Fitting a helical minibinder to the loops of a Rieske protein

A surface made mostly of loops poses a mixed chemical problem. It exposes backbone groups that need hydrogen-bond partners alongside nonpolar side chains that are better shielded from water, and a binder must serve both at once. Here the surface belongs to a bacterial Rieske 2Fe-2S domain-containing protein, and the binder is a helical miniprotein of 94 residues. Nothing is measured in a laboratory: structures and outcomes alike are computed predictions.

The target sequence is: MAAPLPLLLCRLDELADGAARGFDPAGCGQDSILMVRQGTHLYGYRDLCPHYGDTPMAWRRHAYLNADGTHIVCAAHGALFEIDSGACVRGPCLGQALTPIALTVDASGNVLLTSD

The starting design is: SRYYYERQAEKYRRDLRDMPPEDARENFLQNFFDQIAADGVDLSGVDAEEFAAAFLRGDYRRAAEIMEDFPKDFMEESYGEDGVDAVLDVLRNQ

A model of the two together, with the target as the first chain:
């Protein structure tokens, strides 16, 4: 990552409760981070399915959640991951987890990437 | 961008080939159509049953032909204006 940290990604109120989106902070043309909001909580992970280590999680951009919004899903393999821990709970990635990314929400409502 | 979706589609093609193909393809389709339905996307003008059947048997060229008929606004929203052809080209070259 070439950009200085902490890096402003977005404002918390720009991501709807229960929504997910990807980010490309390095500007390389490919999202490398996914983020999910649940209430006032924000969970960030590398946009990589742990099955083979280099598969993007979403086929359609930003489409990281299953239909009812309860789990993060790997679109290629159908593996389901807990939103708040990244742990795989169904599919070929059992025993594995998404790689968490350090995010902070500051007092002004800014979402900051603090390490990767 | 077209580069982003070419790389993404290449990785998906590899992964779908290297897993037990019926399980991986079924999971991909279930997630894809469930998300489309949740987003309210209208596929009434598209042969979604044949798309699913072609995809399940690994006939990605046929699946891509049907995707050409998917609503244009959905495809551009999903992949970006430059990315639509890239995704289709990767599938076509099976």
């Amino acid at each position: 990552m070439a950009a200085p940290l902490p890096l402003l990604l977005c404002r918390l109120d720009e991501l709807a409760d229960g929504a997910a989106r990807g980010f490309d902070p390095a500007g390389c043309g490919q999202d490398s981070i996914l983020m999910v909001r649940q209430g006032t909580h924000l969970y960030g992970y590398r946009d990589l399915c742990p099955h083979y280590g280099d598969t993007p999680m979403a086929w359609r951009r930003h489409a990281y959640l299953n239909a009812d919004g309860t789990h993060i899903v790997c679109a290629a393999h159908g593996a389901l991951f807990e939103i708040d821990s990244g742990a795989c709970v169904r599919g070929p990635c059992l025993g594995q987890a998404l790689t968490p990314i350090a995010l902070t929400v500051d007092a002004s409502g800014n979402v900051l990437l603090t390490s990767d | 961008s077209r580069y982003y979706y070419e790389r993404q589609a290449e990785k998906y093609r590899r992964d779908l080939r290297d897993m037990p193909p019926e399980d991986a393809r079924e999971n991909f389709l279930q997630n894809f159509f469930d998300q489309i339905a949740a987003d309210g996307v209208d596929l009434s003008g598209v042969d979604a049953e044949e798309f699913a059947a072609a995809f399940l048997r690994g006939d990605y060229r046929r699946a891509a032909e049907i995707m050409e008929d998917f609503p244009k606004d959905f495809m551009e929203e999903s992949y970006g204006e430059d990315g639509v052809d890239a995704v289709l080209d990767v599938l076509r070259n099976q």

At the outset, the binder's first helix runs from the target's Gly29 and Gln30 past Pro56 to Tyr52. The second helix meets the target's Val73 and nearby loops, while side chains from several helices gather around the target's Trp59 and Arg60. Each step modifies the running best, initially this design, and is compared with it.

The first step is Y79F, in the binder's fifth helix, where Tyr79 hydrogen-bonds to the target's Trp59 and rests against Trp59 and Arg60. Following Y79F, the binder is predicted to bind more weakly. No reliable placement emerges for the variant. Phenylalanine keeps the ring and lacks only the hydroxyl, which suggests that this polar group is useful. Tyr79 stays.

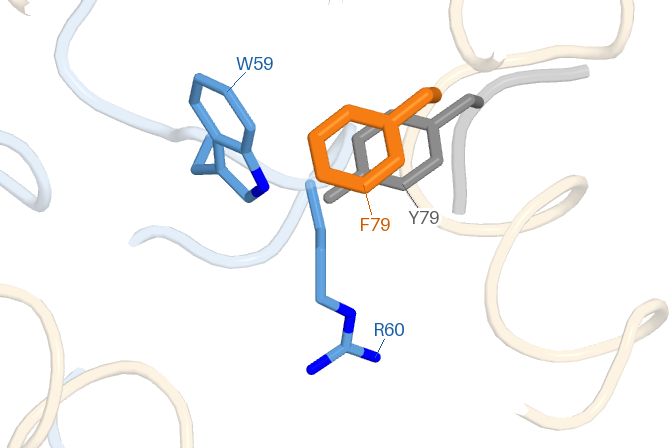
Y79F is laid onto the earlier pose beside the target's Trp59 and Arg60, with the old side chain gray, the new one orange and target residues blue. Throughout, dashed lines are the polar contacts of just the one model drawn; the description keeps to bonds found in a majority of the models.

In the second helix, F28L replaces a ring that lies against the target's Trp59. The F28L variant is expected to bind about as well. Leu28 makes no lasting contact and the binder's Tyr79 loses its hydrogen bond, but the binder's Asn27 gains bonds to the backbone of the target's Ala75 and Ala76. Gains may offset losses in this setting. The change is not adopted.

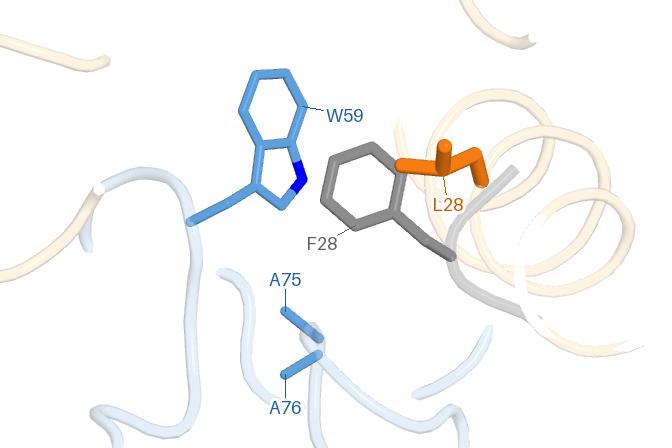
F28L is shown with the target's Trp59, Ala75 and Ala76.

Y79L returns to the tyrosine that touches the target's Trp59 and Arg60. Against the running best, Y79L is predicted to make a far poorer binder, and its position on the target is uncertain. Leucine lacks both hydroxyl and ring. Since it fares worse than phenylalanine, the flat aromatic face probably contributes too. Tyr79 is retained.

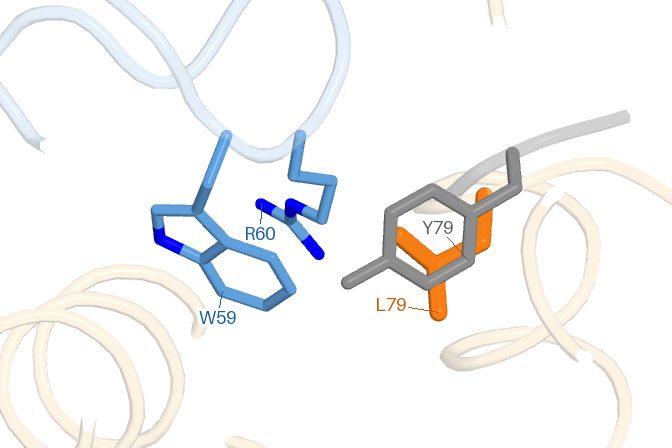
Y79L is shown with the target's Trp59 and Arg60.

Tyr5, in the binder's first helix, only grazes the target's Trp59 and Arg61. It is through Y5H that the binder is next modified, and its predicted affinity falls. The variant has no dependable pose, and such slight original contacts do not explain the loss. Tyr5 remains.

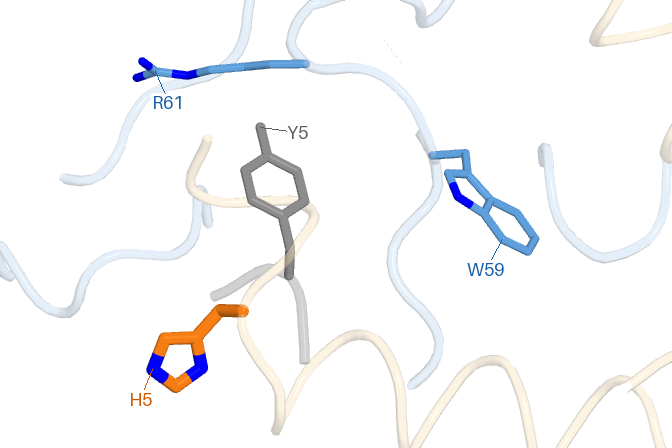
Y5H is shown with the target's Trp59 and Arg61.

N31L alters a second-helix asparagine that sits against Val73, on a strand of the target. With N31L, the modelled binder appears to bind more tightly. Leu31 covers both Val73 and Ala75 of the target, although the hydrogen bond from the binder's Tyr79 drops out. Valine and alanine side chains offer an amide nothing to bond with, so a hydrocarbon of similar size is probably the better partner. This variant becomes the running best.

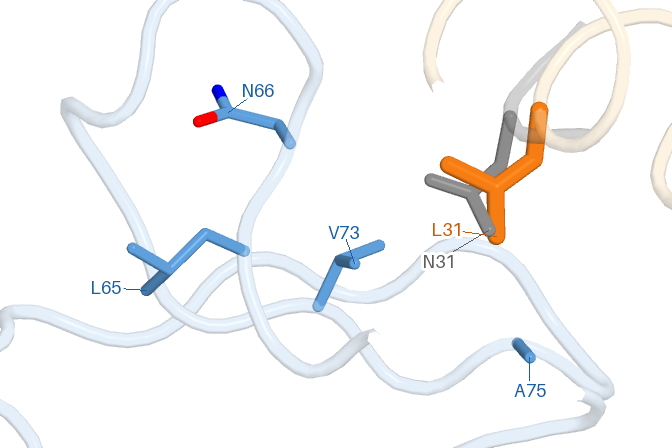
N31L is shown with the target's Leu65, Asn66, Val73 and Ala75.

The next step combines Y4W, L31I and A38H. The binder's Tyr4 lies on the target's Gly29 and Gln30, Leu31 on Val73 and Ala75, and Ala38 on Ala67. If these changes are made, binding is predicted to be better. Trp4 spreads over the target's Gly27, Cys28 and Gly29, where glycines leave the backbone accessible to a broad ring. Ile31 keeps leucine's partners, and His38 adds a hydrogen bond to the backbone of Ala67. The binder also shifts, gaining other hydrogen bonds along its first helix while its Arg14 loses a salt bridge to the target's Asp54. No single change can be credited from this step, and all three are carried forward.

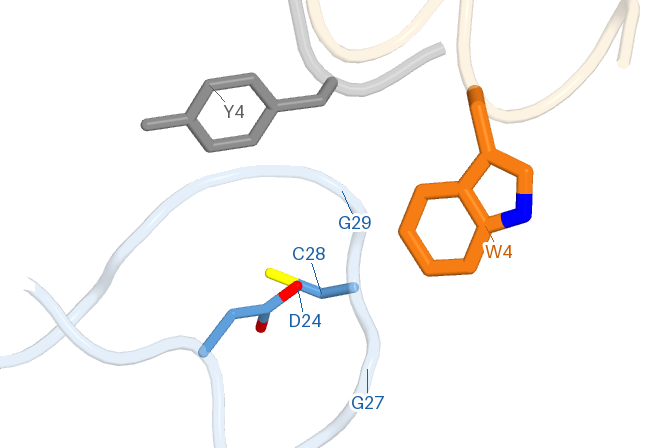
Y4W is shown near the target's Asp24, Gly27, Cys28 and Gly29, with the old binder laid onto the new pose.

K11Y, Y12H and D39N are then made together. The binder's Lys11 touches the target's Gln30 and Pro56 and hydrogen-bonds to the backbone of Ala58 and Trp59. Tyr12 leans on Trp59, and Asp39 only brushes Arg60. Following these changes, predicted binding is much weaker, with no trustworthy pose. Losing lysine's flexible reach to the backbone is a plausible cause, but the effects cannot be separated. None of the changes is kept.

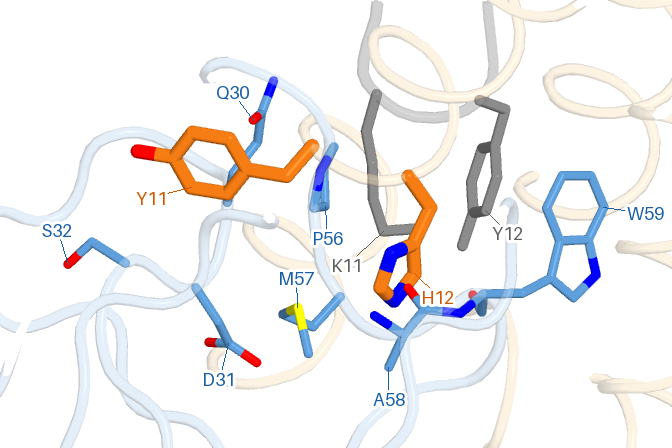
K11Y and Y12H are laid onto the earlier pose near the target's Gln30, Pro56, Ala58 and Trp59.

W4Y restores tyrosine where the binder's Trp4 covers the target's Gly27, Cys28 and Gly29. The W4Y variant is predicted to bind far worse and cannot be placed with confidence. At this stage the design seems to depend on the larger ring, perhaps to hold the end of its first helix against that loop. Trp4 stays.

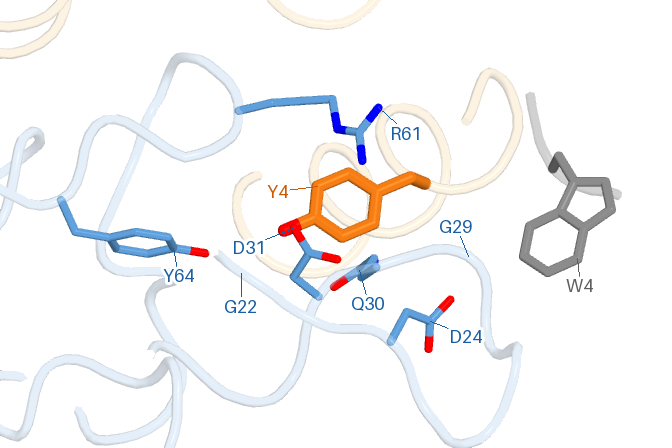
W4Y is laid onto the earlier pose near the target's Asp24, Gly29, Gln30 and Arg61.

Another step joins Y12W, A24L and S78T. The binder's Tyr12 contacts the target's Trp59, and Ala24 is just within reach of Ala76. Ser78 rests on Arg60 and forms a backbone-to-backbone hydrogen bond with Arg61. Against the running best, this combination is predicted to make a much poorer binder. Its pose is unresolved. Each replacement adds bulk, so crowding is possible, though the position responsible is unknown. The combination is dropped.

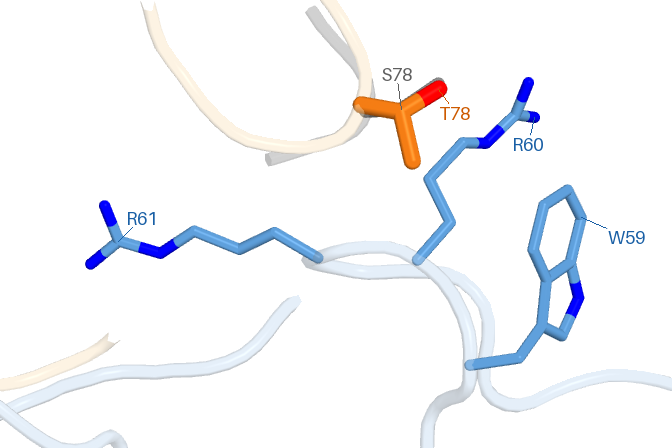
S78T is shown with the target's Trp59, Arg60 and Arg61.

Asp15, in the binder's first helix, now lies against the target's Trp59. The binder is modified through D15F, and its computed affinity rises. Phe15 touches the target's Pro56, Ala58, Trp59, Ala75 and Ala76, and the binder's Asn27 gains a hydrogen bond to the backbone of His77. A carboxylate is costly to strip of water among such nonpolar neighbors, whereas a phenyl ring can fill the space between them, which likely explains the gain. Phe15 joins the running best.

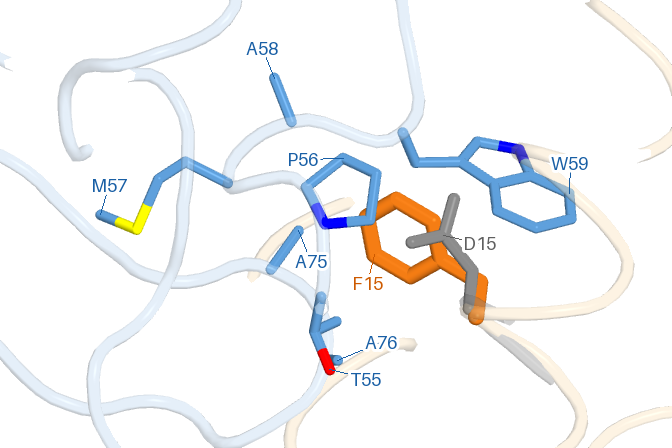
D15F is shown with the target's Pro56, Ala58, Trp59, Ala75 and Ala76.

Q8L acts on the same helix, where Gln8 hydrogen-bonds to the backbone of the target's Gly29. With Q8L, the binder appears in the prediction to bind less tightly. Leu8 finds no steady partner, and the binder's Lys11 loses its bonds to the target's backbone, although new contacts form around Trp59. Exposed backbone probably needs a polar partner here, which leucine cannot supply. Gln8 is kept.

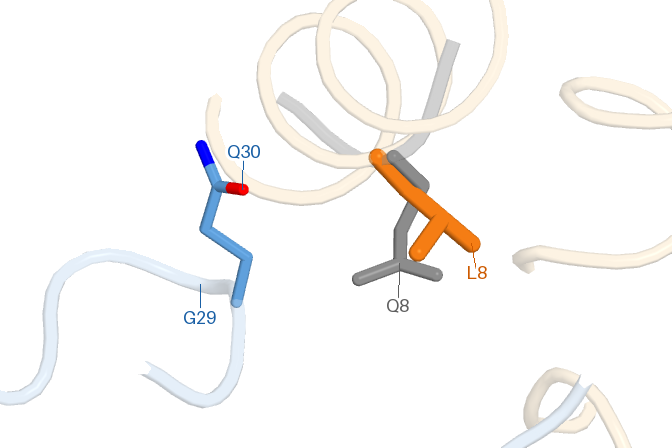
Q8L is shown with the target's Gly29 and Gln30.

R17I replaces a first-helix arginine that forms a salt bridge with the target's Asp54 and a hydrogen bond with Thr55. If R17I is made, predicted binding is far poorer. Ile17 has no sustained contact with the target, and the binder's Arg7 and Gln8 lose hydrogen bonds at the other end of the helix. The long, charged side chain may therefore help position the whole helix. Arg17 stays.

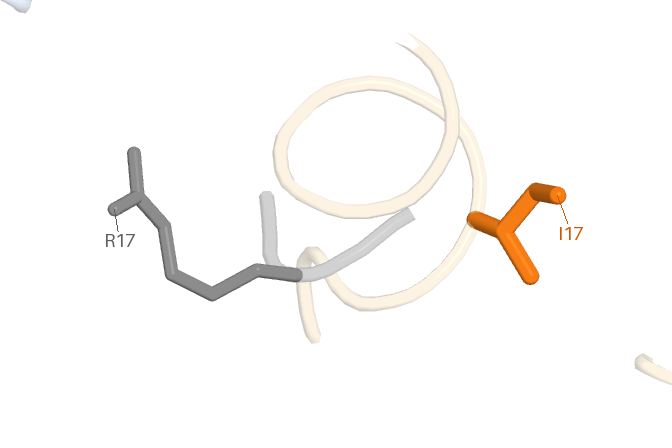
R17I is shown with the old binder laid onto the new pose and no target residue close enough to be drawn.

K11F, D18Q and L91K come as a group. The binder's Lys11 lies along the target's Gln30, Pro56 and Trp59 and bonds to the backbone of Ala58 and Trp59. Asp18 touches Tyr52 and hydrogen-bonds to Thr55 and His77, while Leu91, in the sixth helix, rests on Trp59. Following these changes, the binder is expected to bind much more weakly. The pose shifts, and Phe11 meets the target's Thr55, Pro56, Trp59 and Ala76 without hydrogen-bonding. Gln18 keeps only Tyr52, and Lys91 has no stable contact. The new packing apparently fails to repay these losses, but no change can be blamed alone. The running best stands.

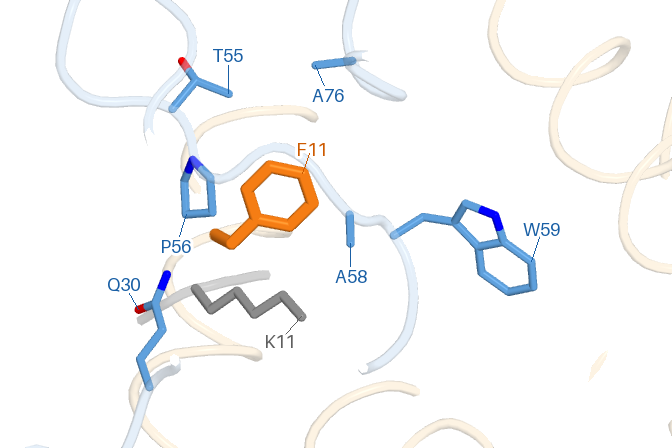
K11F is shown with the target's Gln30, Thr55, Pro56, Ala58, Trp59 and Ala76.

W4Y is now tried in the design carrying Phe15, where Trp4 touches the target's Gly27 and Gly29. The variant is predicted to bind about as well. Tyr4 keeps only Gly29, while the binder's Glu10 and Arg14 gain hydrogen bonds to the target's Gln30 and Lys11 loses its backbone bonds. The contrast with the earlier W4Y suggests that Phe15 secures the helix enough to make the larger ring less necessary. Trp4 is retained.

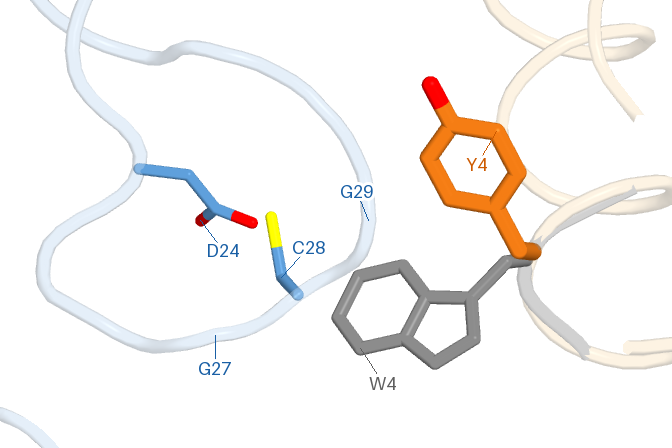
W4Y is shown with the target's Asp24, Gly27, Cys28 and Gly29.

Y79F is also repeated, with Tyr79 once more hydrogen-bonded to the target's Trp59 and lying against Trp59 and Arg60. Against the running best, Y79F is predicted to make a poorer binder. Phe79 still touches Trp59 but loses the hydrogen bond and the contact with Arg60. Although that bond comes and goes in other variants, both Y79F results suggest that the hydroxyl helps seat the ring. Tyr79 stays.

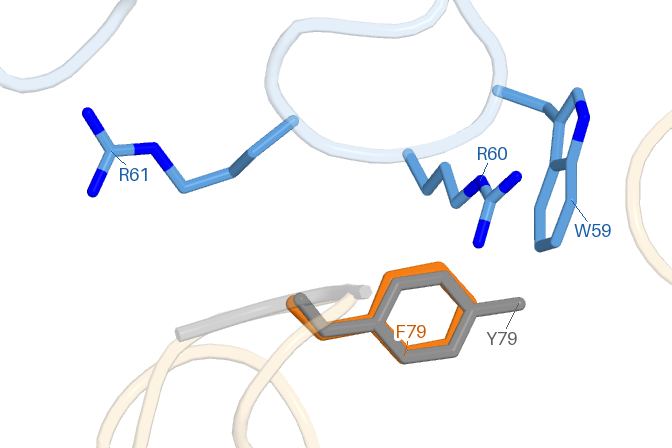
Y79F is shown with the target's Trp59, Arg60 and Arg61.

The binder's Phe28 still lies against the target's Trp59. When the binder is modified through F28L, its predicted affinity falls sharply, and no reliable pose is found. The same change was tolerated in the starting design. Perhaps the shifted interface relies more on this ring, but the contacts do not establish why. Phe28 remains.

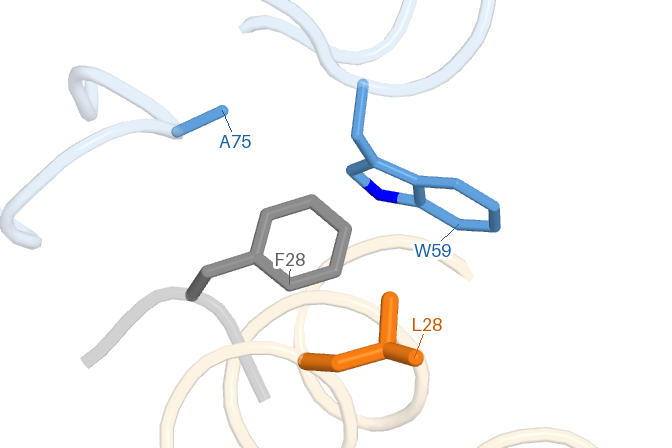
F28L is shown with the target's Trp59 and Ala75.

The best design overall carries Y4W, D15F, N31I and A38H relative to the start. It is predicted to bind far better than the starting design, with a confidently modelled interface.

Its sequence is: SRYWYERQAEKYRRFLRDMPPEDARENFLQIFFDQIAHDGVDLSGVDAEEFAAAFLRGDYRRAAEIMEDFPKDFMEESYGEDGVDAVLDVLRNQ

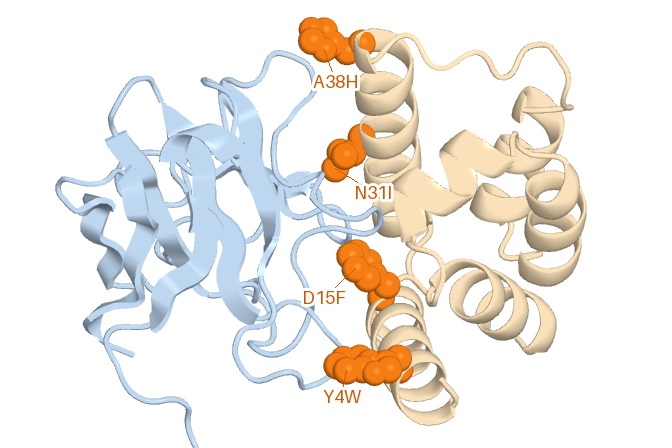
The final complex is shown with the target pale blue, the binder pale orange and the side chains that differ from the start as orange spheres.

For this target, the predictions favor a nonpolar center built around its Trp59, with polar contacts on either side. The binder's position 15 suits phenylalanine, between the target's Pro56, Trp59 and alanines, and position 31 suits leucine or isoleucine over Val73 and Ala75. Position 79 favors tyrosine, with both ring and hydroxyl. Phenylalanine at 28 and tryptophan at 4 are the safer choices, although their importance depends on the rest of the design, and tyrosine is preferred to histidine at 5.

Among the binder's polar residues, the predictions favor Arg17 opposite the target's Asp54 and Thr55, and Gln8 opposite the backbone of Gly29. Lys11, Asp18 and His38 also make hydrogen bonds, but are changed only in groups, so their individual worth is uncertain. The things to avoid are a charge or amide against the nonpolar patches, a hydrocarbon in place of a side chain that bonds to the target's loops, and a smaller side chain in place of the rings at 28 and 79.